# Substitutions in a nanobody directed at a SnoaL-like protein

The target was a SnoaL-like domain-containing protein, and the binder was a nanobody (VHH).

Target sequence: MTTQTQTMTTKEVADKLVGLCREGKFKEATESLYSDEIVSMEAGAPPGGSREAKGLKAVKEKGEWWEANHEVHSATVEGPLVAGSHFACTFKLDVTFKPQNRRFVMEEVAVYKVVDGKVVYEEFFYNM

Starting nanobody: QVQLQESGGGLVQAGGSLRLSCAGSGRFSGRFILAWFRQAPGKEREFVSSILWSDDDAVYRDSVKGRFTIARDNAANAVYLQMNSLKPEDTAVYYCAALDIKFPHEYWGQGTQVTVSS

In silico complex, binder last:
Amino acid sequence: MTTQTQTMTTKEVADKLVGLCREGKFKEATESLYSDEIVSMEAGAPPGGSREAKGLKAVKEKGEWWEANHEVHSATVEGPLVAGSHFACTFKLDVTFKPQNRRFVMEEVAVYKVVDGKVVYEEFFYNM
Amino acid sequence: QVQLQESGGGLVQAGGSLRLSCAGSGRFSGRFILAWFRQAPGKEREFVSSILWSDDDAVYRDSVKGRFTIARDNAANAVYLQMNSLKPEDTAVYYCAALDIKFPHEYWGQGTQVTVSS
Repeated sequence: MTTQTQTMTTKEVADKLVGLCREGKFKEATESLYSDEIVSMEAGAPPGGSREAKGLKAVKEKGEWWEANHEVHSATVEGPLVAGSHFACTFKLDVTFKPQNRRFVMEEVAVYKVVDGKVVYEEFFYNM
Repeated sequence: QVQLQESGGGLVQAGGSLRLSCAGSGRFSGRFILAWFRQAPGKEREFVSSILWSDDDAVYRDSVKGRFTIARDNAANAVYLQMNSLKPEDTAVYYCAALDIKFPHEYWGQGTQVTVSS
């Protein structure tokens, strides 16, 4: 009850997240840095679906599907840009989408909110 | 909720040509890969060609390279497969598919029969 772990600052969370993503360790970033109450927002919804995923289970399942279906050849991450409890970065991922053996470059801006040393909100911005 | 409808199949003599069309009921997302697959009787469904909706980059099964051309028409919300120099081995039901690279969703048409006679 009274034991308290040192809470990471927004900058410390941002630096860890960016560092792991540069190494392609996306699952590790989610597992170590995300709140159980995470809300994830994609730029577009699947037909008949939602842009939003609520809760760590849903976000982890989305990420697991993505990692199972993509081979990451390189990851370039710019940032972090930190302001208050928020930070932003860009992702440029050279990937192969395995079901079609299709190679392309995925580019996104990501914005994150940090509360009590954990990511509680993420939003991705990309063109189709 | 995306519905795909193929058309343009039929009976054609070897050496002939056909153009398949696949129209979507809703606008395709730039994150979609639009693809043609085919299935001959007693065989597994096999990849024929695909195109990334956002950048016209196309890929072909080796046995159809130089004979088949995939193309997209953004205004018509459609993808086409131009099939030239057809062979009896190309006889199959041809399926259009839309594959989402961000979400575990795939959409398939009902298929259109292509029969190539000697």

The target's site included a loop from Gly44 to Pro47, acidic Glu42 and Glu108, basic Arg102, and a largely hydrophobic surface comprising Trp65, Phe97, Phe104, Met106 and Tyr126. Residues are numbered sequentially along each chain, not by an antibody scheme. All structures and binding outcomes were computational estimates, and none was measured. Each mutant was built on the best design so far, the incumbent, and compared with it.

## Arg31→Phe/Ile101→Thr

In the Arg31→Phe/Ile101→Thr mutant, predicted binding was far stronger than in the starting design. In CDR1, position 31 exchanged a hydrogen bond to the target's Ala45 backbone for packing against its Met106, Glu107 and Tyr126, while binder Gly30 gained a backbone hydrogen bond with target Asn127. In CDR3, Thr101 kept isoleucine's contacts except that with target Met106. A better-seated CDR1 may explain the gain, although neither substitution was tested alone. Both were carried forward.

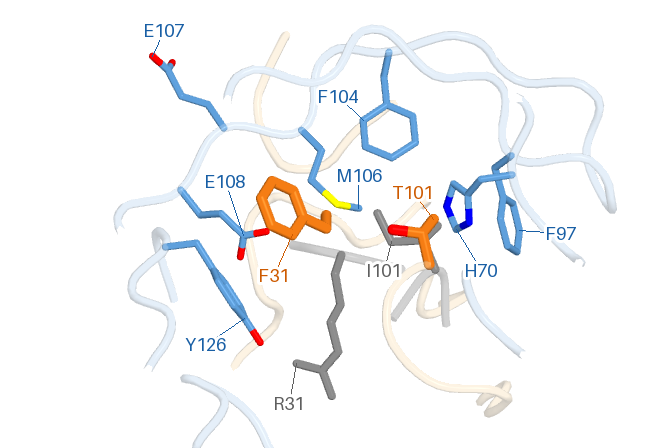
Arg31→Phe and Ile101→Thr, with old side chains in gray, new ones in orange, and target residues including Phe97, Met106 and Tyr126 in blue. Each close-up shows one of several predicted models, with close polar atoms joined by dashes; some don't hold up in repeat predictions, and the text doesn't count them.

## Val59→Asn/Pro104→Tyr

The predicted effect of Val59→Asn/Pro104→Tyr was to reduce binding. Asn59 still lay against target Arg102, and Tyr104 reached beyond target Trp65 to its Phe97 and Pro99, though binder Gln1 left target Pro47. Proline's restraint of CDR3 may have mattered more than the added contacts. The incumbent stood.

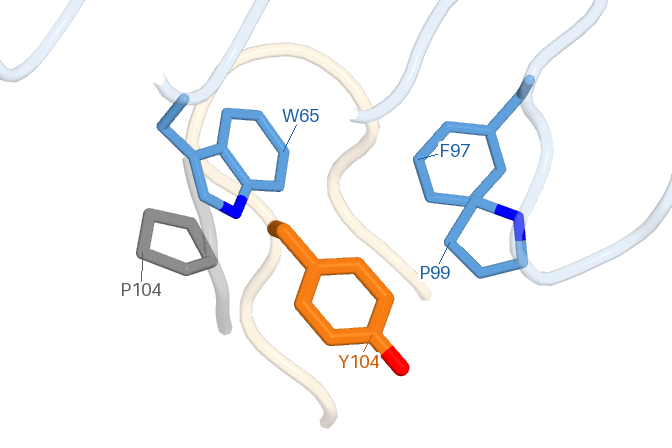
Pro104→Tyr beside target Trp65, Phe97 and Pro99.

## Asp100→Asn/Lys102→Leu/Phe103→Val

Once Asp100→Asn/Lys102→Leu/Phe103→Val was introduced, the modelled interaction weakened. Leu102 preserved lysine's packing but could not form its salt bridges to target Glu42 and Glu108. Val103 lost phenylalanine's contacts with target Glu42 and Gly44 through Pro46, while position 100 stayed peripheral. Either loss could explain why this CDR3 mutant was rejected.

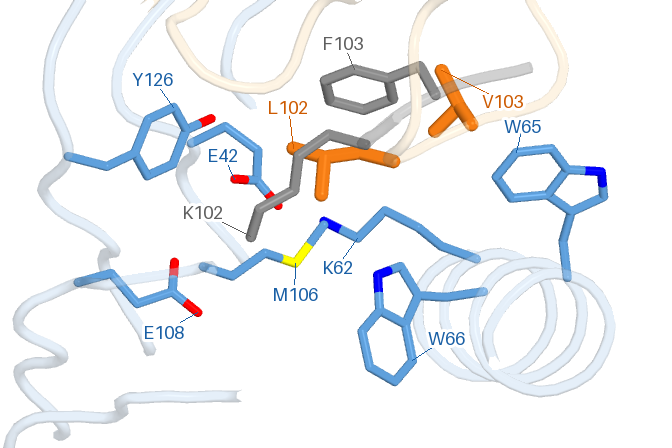
Lys102→Leu and Phe103→Val among target Glu42, Trp65, Glu108 and Tyr126.

## Leu52→Arg/Asp57→Pro

In the Leu52→Arg/Asp57→Pro mutant, computed binding was weaker than in the incumbent, which was retained. Arg52 added a hydrogen bond to the target's Val105 backbone, but Pro57 lost the salt bridge to target Arg102. Both changes made CDR2 more positive, plausibly a poor match for that arginine.

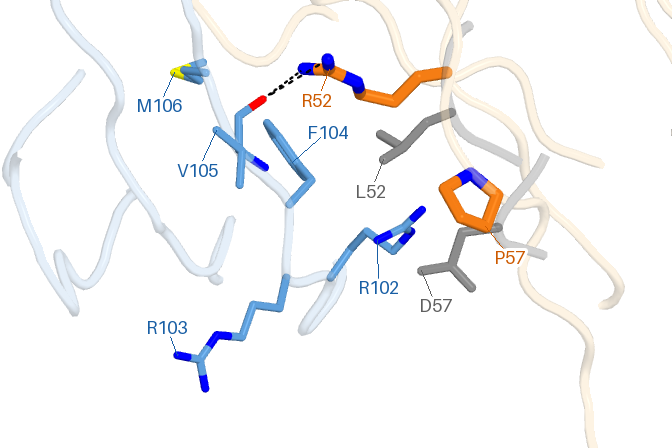
Leu52→Arg and Asp57→Pro alongside target residues Arg102 through Met106.

## Phe28→Trp/Asp100→Asn

Phe28→Trp/Asp100→Asn reduced predicted binding and was discarded. In CDR1, Phe28 had only grazed target Met128, and tryptophan found no lasting partner. Asn100, like aspartate, merely brushed target Trp65 and Phe97. These contacts did not explain the decline.

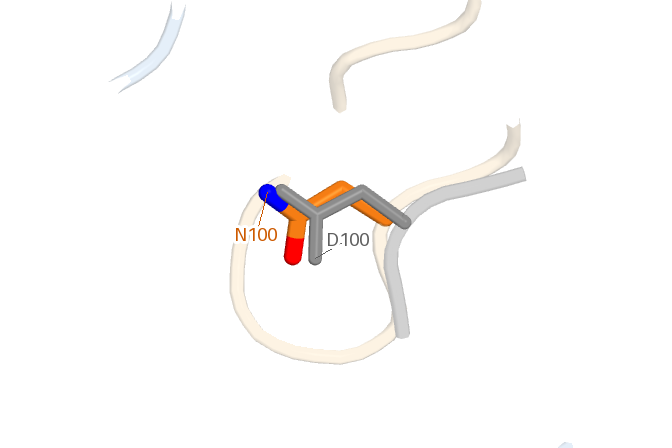
Asp100→Asn, with no target residue near enough to be drawn.

## Phe31→Val/Pro104→Val

With Phe31→Val/Pro104→Val in place, the modelled interaction weakened sharply. Val31 still reached target Tyr126 but no longer its Met106 or Glu107. Val104 kept target Trp65 and added its Asn69 and Phe97. Branching close to the backbone may have suited either loop poorly, and neither substitution was kept.

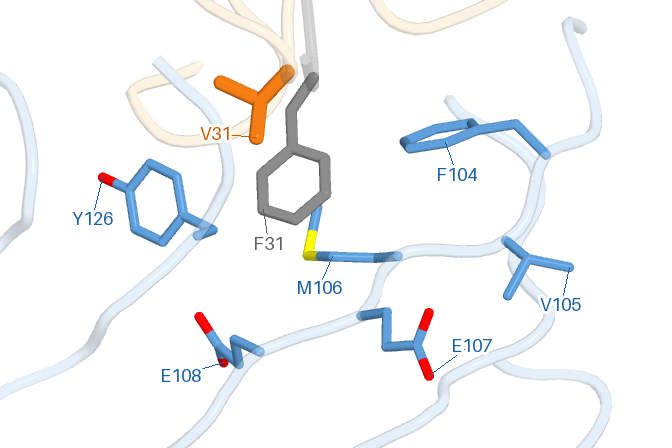
Phe31→Val near target Met106, Glu107 and Tyr126.

## Gly30→Ser/Glu106→Ser

The Gly30→Ser/Glu106→Ser mutant was predicted to bind more strongly than the incumbent, and replaced it. Ser30 kept the backbone hydrogen bond with target Asn127, and CDR3 position 106 had no stable partner before or after. The contacts therefore offered no explanation, although serine, being less flexible than glycine, may have steadied CDR1.

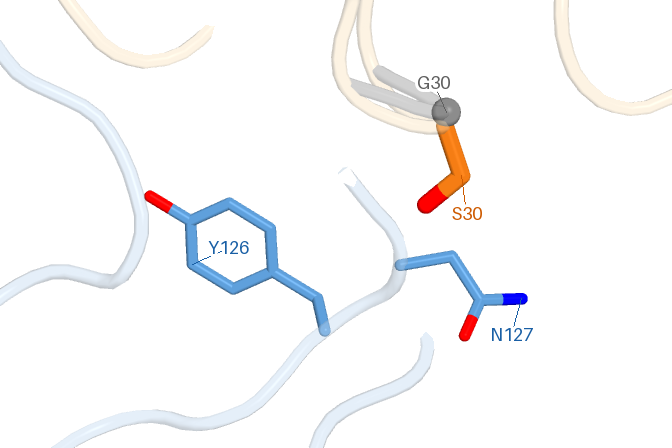
Gly30→Ser beside target Tyr126 and Asn127.

## Phe31→Asn/Leu99→Ile/His105→Gln

The computed effect of Phe31→Asn/Leu99→Ile/His105→Gln was to improve binding. In CDR3, Ile99 added target Phe97 to the existing contact with target Gln100. Asn31 retained only target Met106, and Gln105 only target Pro47, but framework Gln1 gained hydrogen bonds to the target backbone at Pro46 and Gly48. These gains apparently outweighed the lost packing, and all three substitutions entered the incumbent.

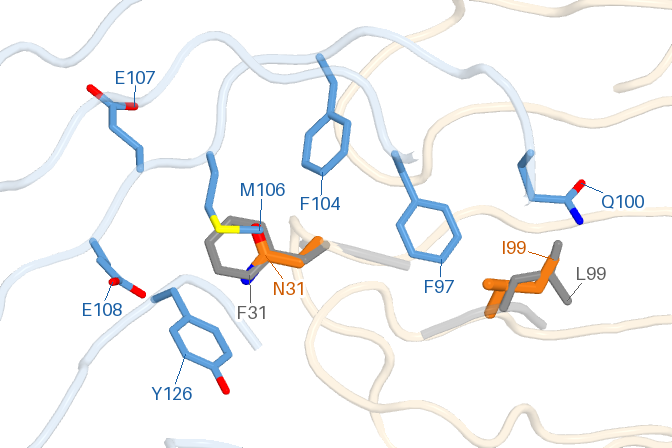
Phe31→Asn and Leu99→Ile with target Phe97, Gln100, Met106 and Tyr126.

## Leu52→Arg/Lys102→Val

Once Leu52→Arg/Lys102→Val was introduced, the predicted interaction weakened greatly. Short, uncharged Val102 lost the salt bridges to target Glu42 and Glu108 as well as lysine's packing, probably the greater cost. Arg52 stayed against target Phe104 but left target Arg102. The incumbent was unchanged.

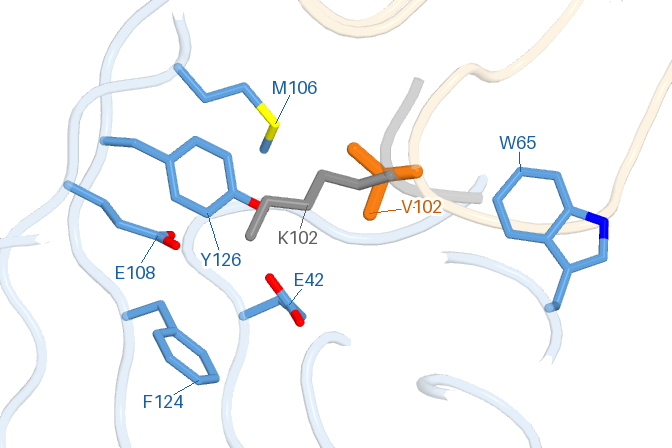
Lys102→Val amid target Glu42, Met106, Glu108 and Tyr126.

## Pro104→Tyr/Ser106→Asp/Tyr107→Met

In the Pro104→Tyr/Ser106→Asp/Tyr107→Met mutant, expected binding was weaker than in the incumbent. Met107 still met target Pro47 but lacked tyrosine's hydrogen bond to the target's Ala45 backbone, and binder Gln1 lost its hydrogen bonds too. Tyr104 remained on target Trp65, while Asp106 made no persistent contact. Poorer anchoring to the target loop was a plausible cause, and the mutant was set aside.

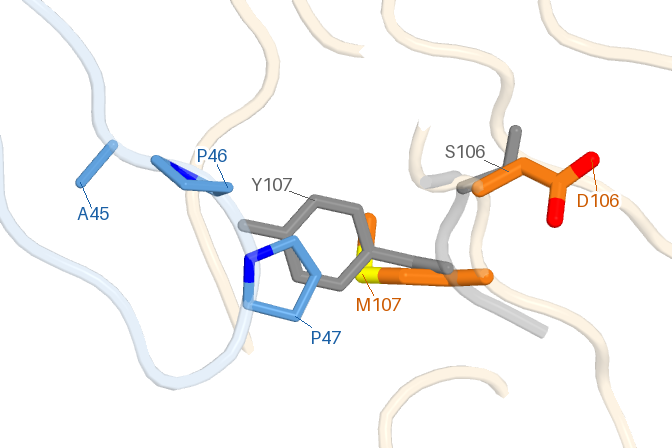
Ser106→Asp and Tyr107→Met near target Ala45, Pro46 and Pro47.

## Lys102→Phe/Phe103→Ile

Lys102→Phe/Phe103→Ile greatly reduced modelled binding and was not adopted. Phe102 rested against target Met106, Glu108 and Tyr126 without salt bridges, and Ile103 kept only target Glu42. Binder Gln1 also disengaged. Hydrophobic bulk seemingly could not make up for the lost charge pairing and loop contacts.

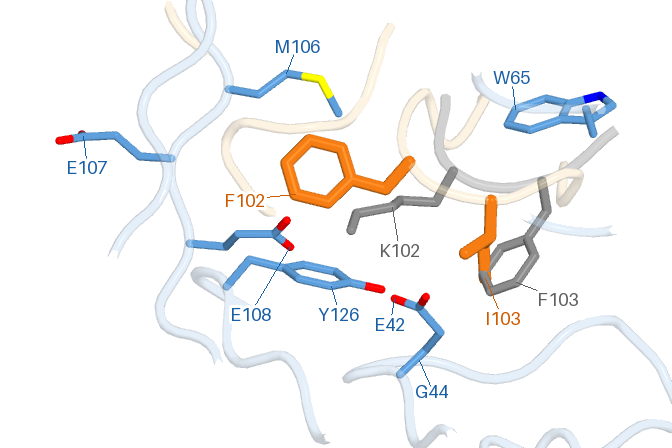
Lys102→Phe and Phe103→Ile with target Glu42, Gly44, Met106 and Glu108.

## Ser30→Gly/Thr101→Ile/Gln105→Tyr

After Ser30→Gly/Thr101→Ile/Gln105→Tyr was introduced, the computed interaction became far weaker. Ile101 gained target His70 and Met106, and Tyr105 gained target Pro46, but the binder lost its Gln1 contacts and its backbone hydrogen bond with target Asn127. Gly30 had made that bond in earlier designs, so its loss probably depended on the surrounding sequence. The incumbent remained.

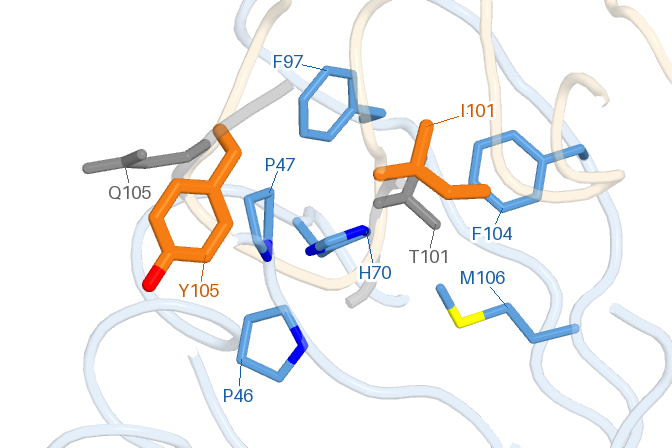
Thr101→Ile and Gln105→Tyr with target Pro46, Pro47, His70 and Phe97.

## Lys102→His/Tyr107→Glu

In the Lys102→His/Tyr107→Glu mutant, predicted binding was much weaker than in the incumbent. His102 offered a hydrogen bond to target Glu108 in place of the salt bridges, probably a poor exchange because histidine is mostly neutral. Glu107 lost the bond to the target's Ala45 backbone, and binder Gln1 lost its hydrogen bonds. Both substitutions were dropped.

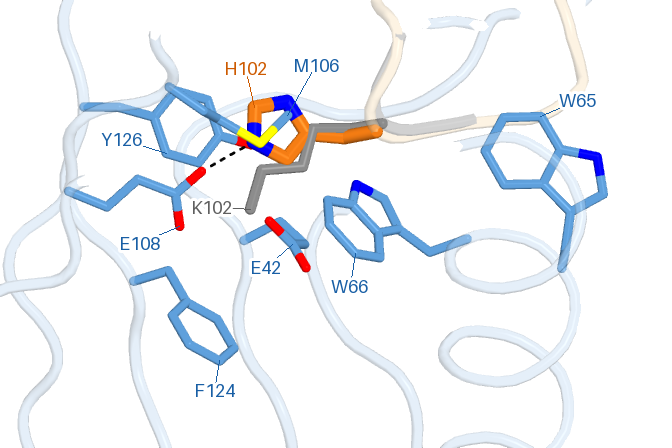
Lys102→His near target Glu42, Met106, Glu108 and Tyr126.

## Ser30→Arg/Ile51→Leu

The expected effect of Ser30→Arg/Ile51→Leu was to reduce binding, so the incumbent stood. Arg30 kept the backbone bond with target Asn127 and added packing there, while CDR2 position 51 remained marginal. The cost may have been indirect, since binder Gln1, Asn31 and Leu52 lost contact with target Pro47, Met106 and Arg102, respectively.

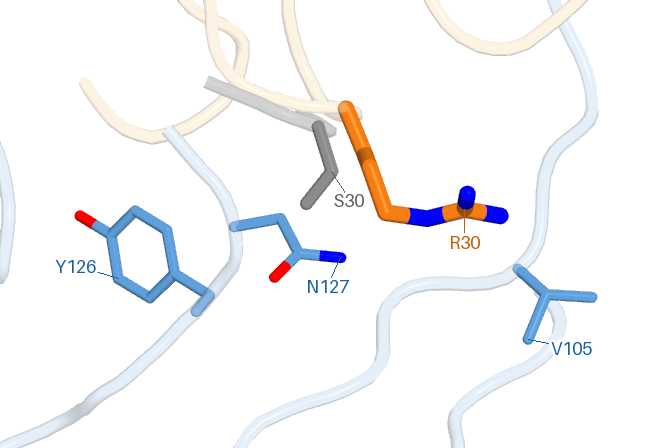
Ser30→Arg beside target Val105, Tyr126 and Asn127.

## Ile99→Ser/Phe103→Trp

Once Ile99→Ser/Phe103→Trp was introduced, the modelled interaction weakened sharply. Ser99 traded packing on target Gln100 for a hydrogen bond. Trp103 bonded to the target's Gly44 backbone and reached its Arg51 and Lys62, but binder Gln1 lost its contacts. Reduced hydrophobic burial or an oversized ring could have been responsible, and the mutant was rejected.

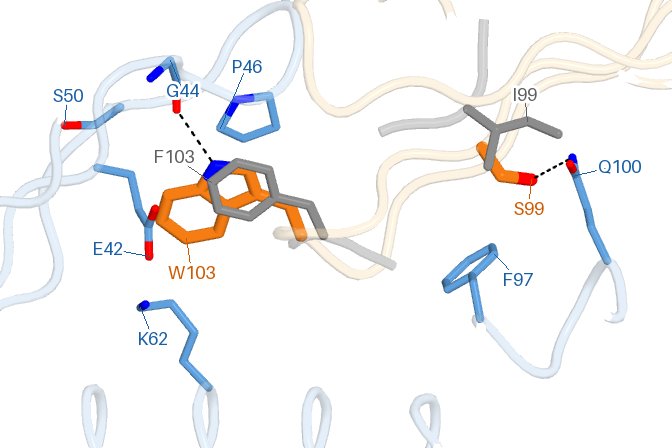
Ile99→Ser and Phe103→Trp with target Gly44, Lys62, Phe97 and Gln100.

## The resulting design and the target's preferences

The best design carried Gly30→Ser/Arg31→Asn/Leu99→Ile/Ile101→Thr/His105→Gln/Glu106→Ser. Its interface was modelled with confidence, and its predicted binding far exceeded that of the starting nanobody.

Final sequence: QVQLQESGGGLVQAGGSLRLSCAGSGRFSSNFILAWFRQAPGKEREFVSSILWSDDDAVYRDSVKGRFTIARDNAANAVYLQMNSLKPEDTAVYYCAAIDTKFPQSYWGQGTQVTVSS

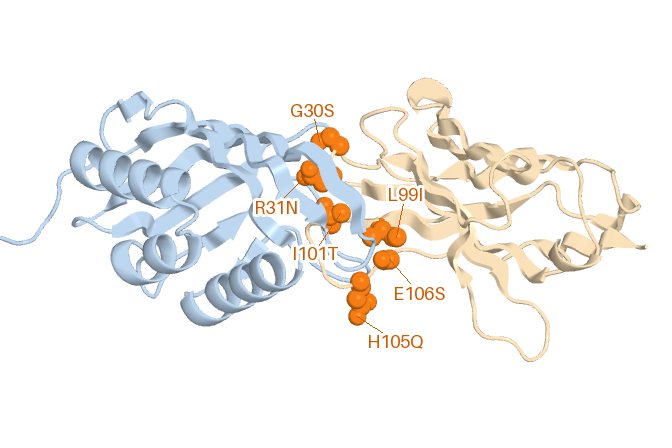
The final complex, with the target in pale blue, the binder in pale orange and side chains that differ from the start as orange spheres.

Because substitutions were always combined, preferences at single positions remain inferences. The predictions most consistently favored an interface built on the binder's CDR3, with long, positive Lys102 pairing with target Glu42 and Glu108, and the Phe103 ring covering the target loop from Gly44 to Pro46. They also favored rigid Pro104 against target Trp65, a hydrogen-bonding Tyr107 at target Ala45, and hydrophobic Ile99 with compact Thr101 against target Phe97.

Around this core, they favored binder Leu52 and acidic Asp57 beside target Arg102, small Ser30 pairing its backbone with target Asn127, and Gln1 engaging the loop around target Pro47. Binder position 31 did not need to be aromatic. The predictions disfavored combinations that removed the charge of the binder's Lys102, resized its Phe103, replaced its Pro104 or Tyr107, or placed arginine at its position 52, even where new contacts appeared.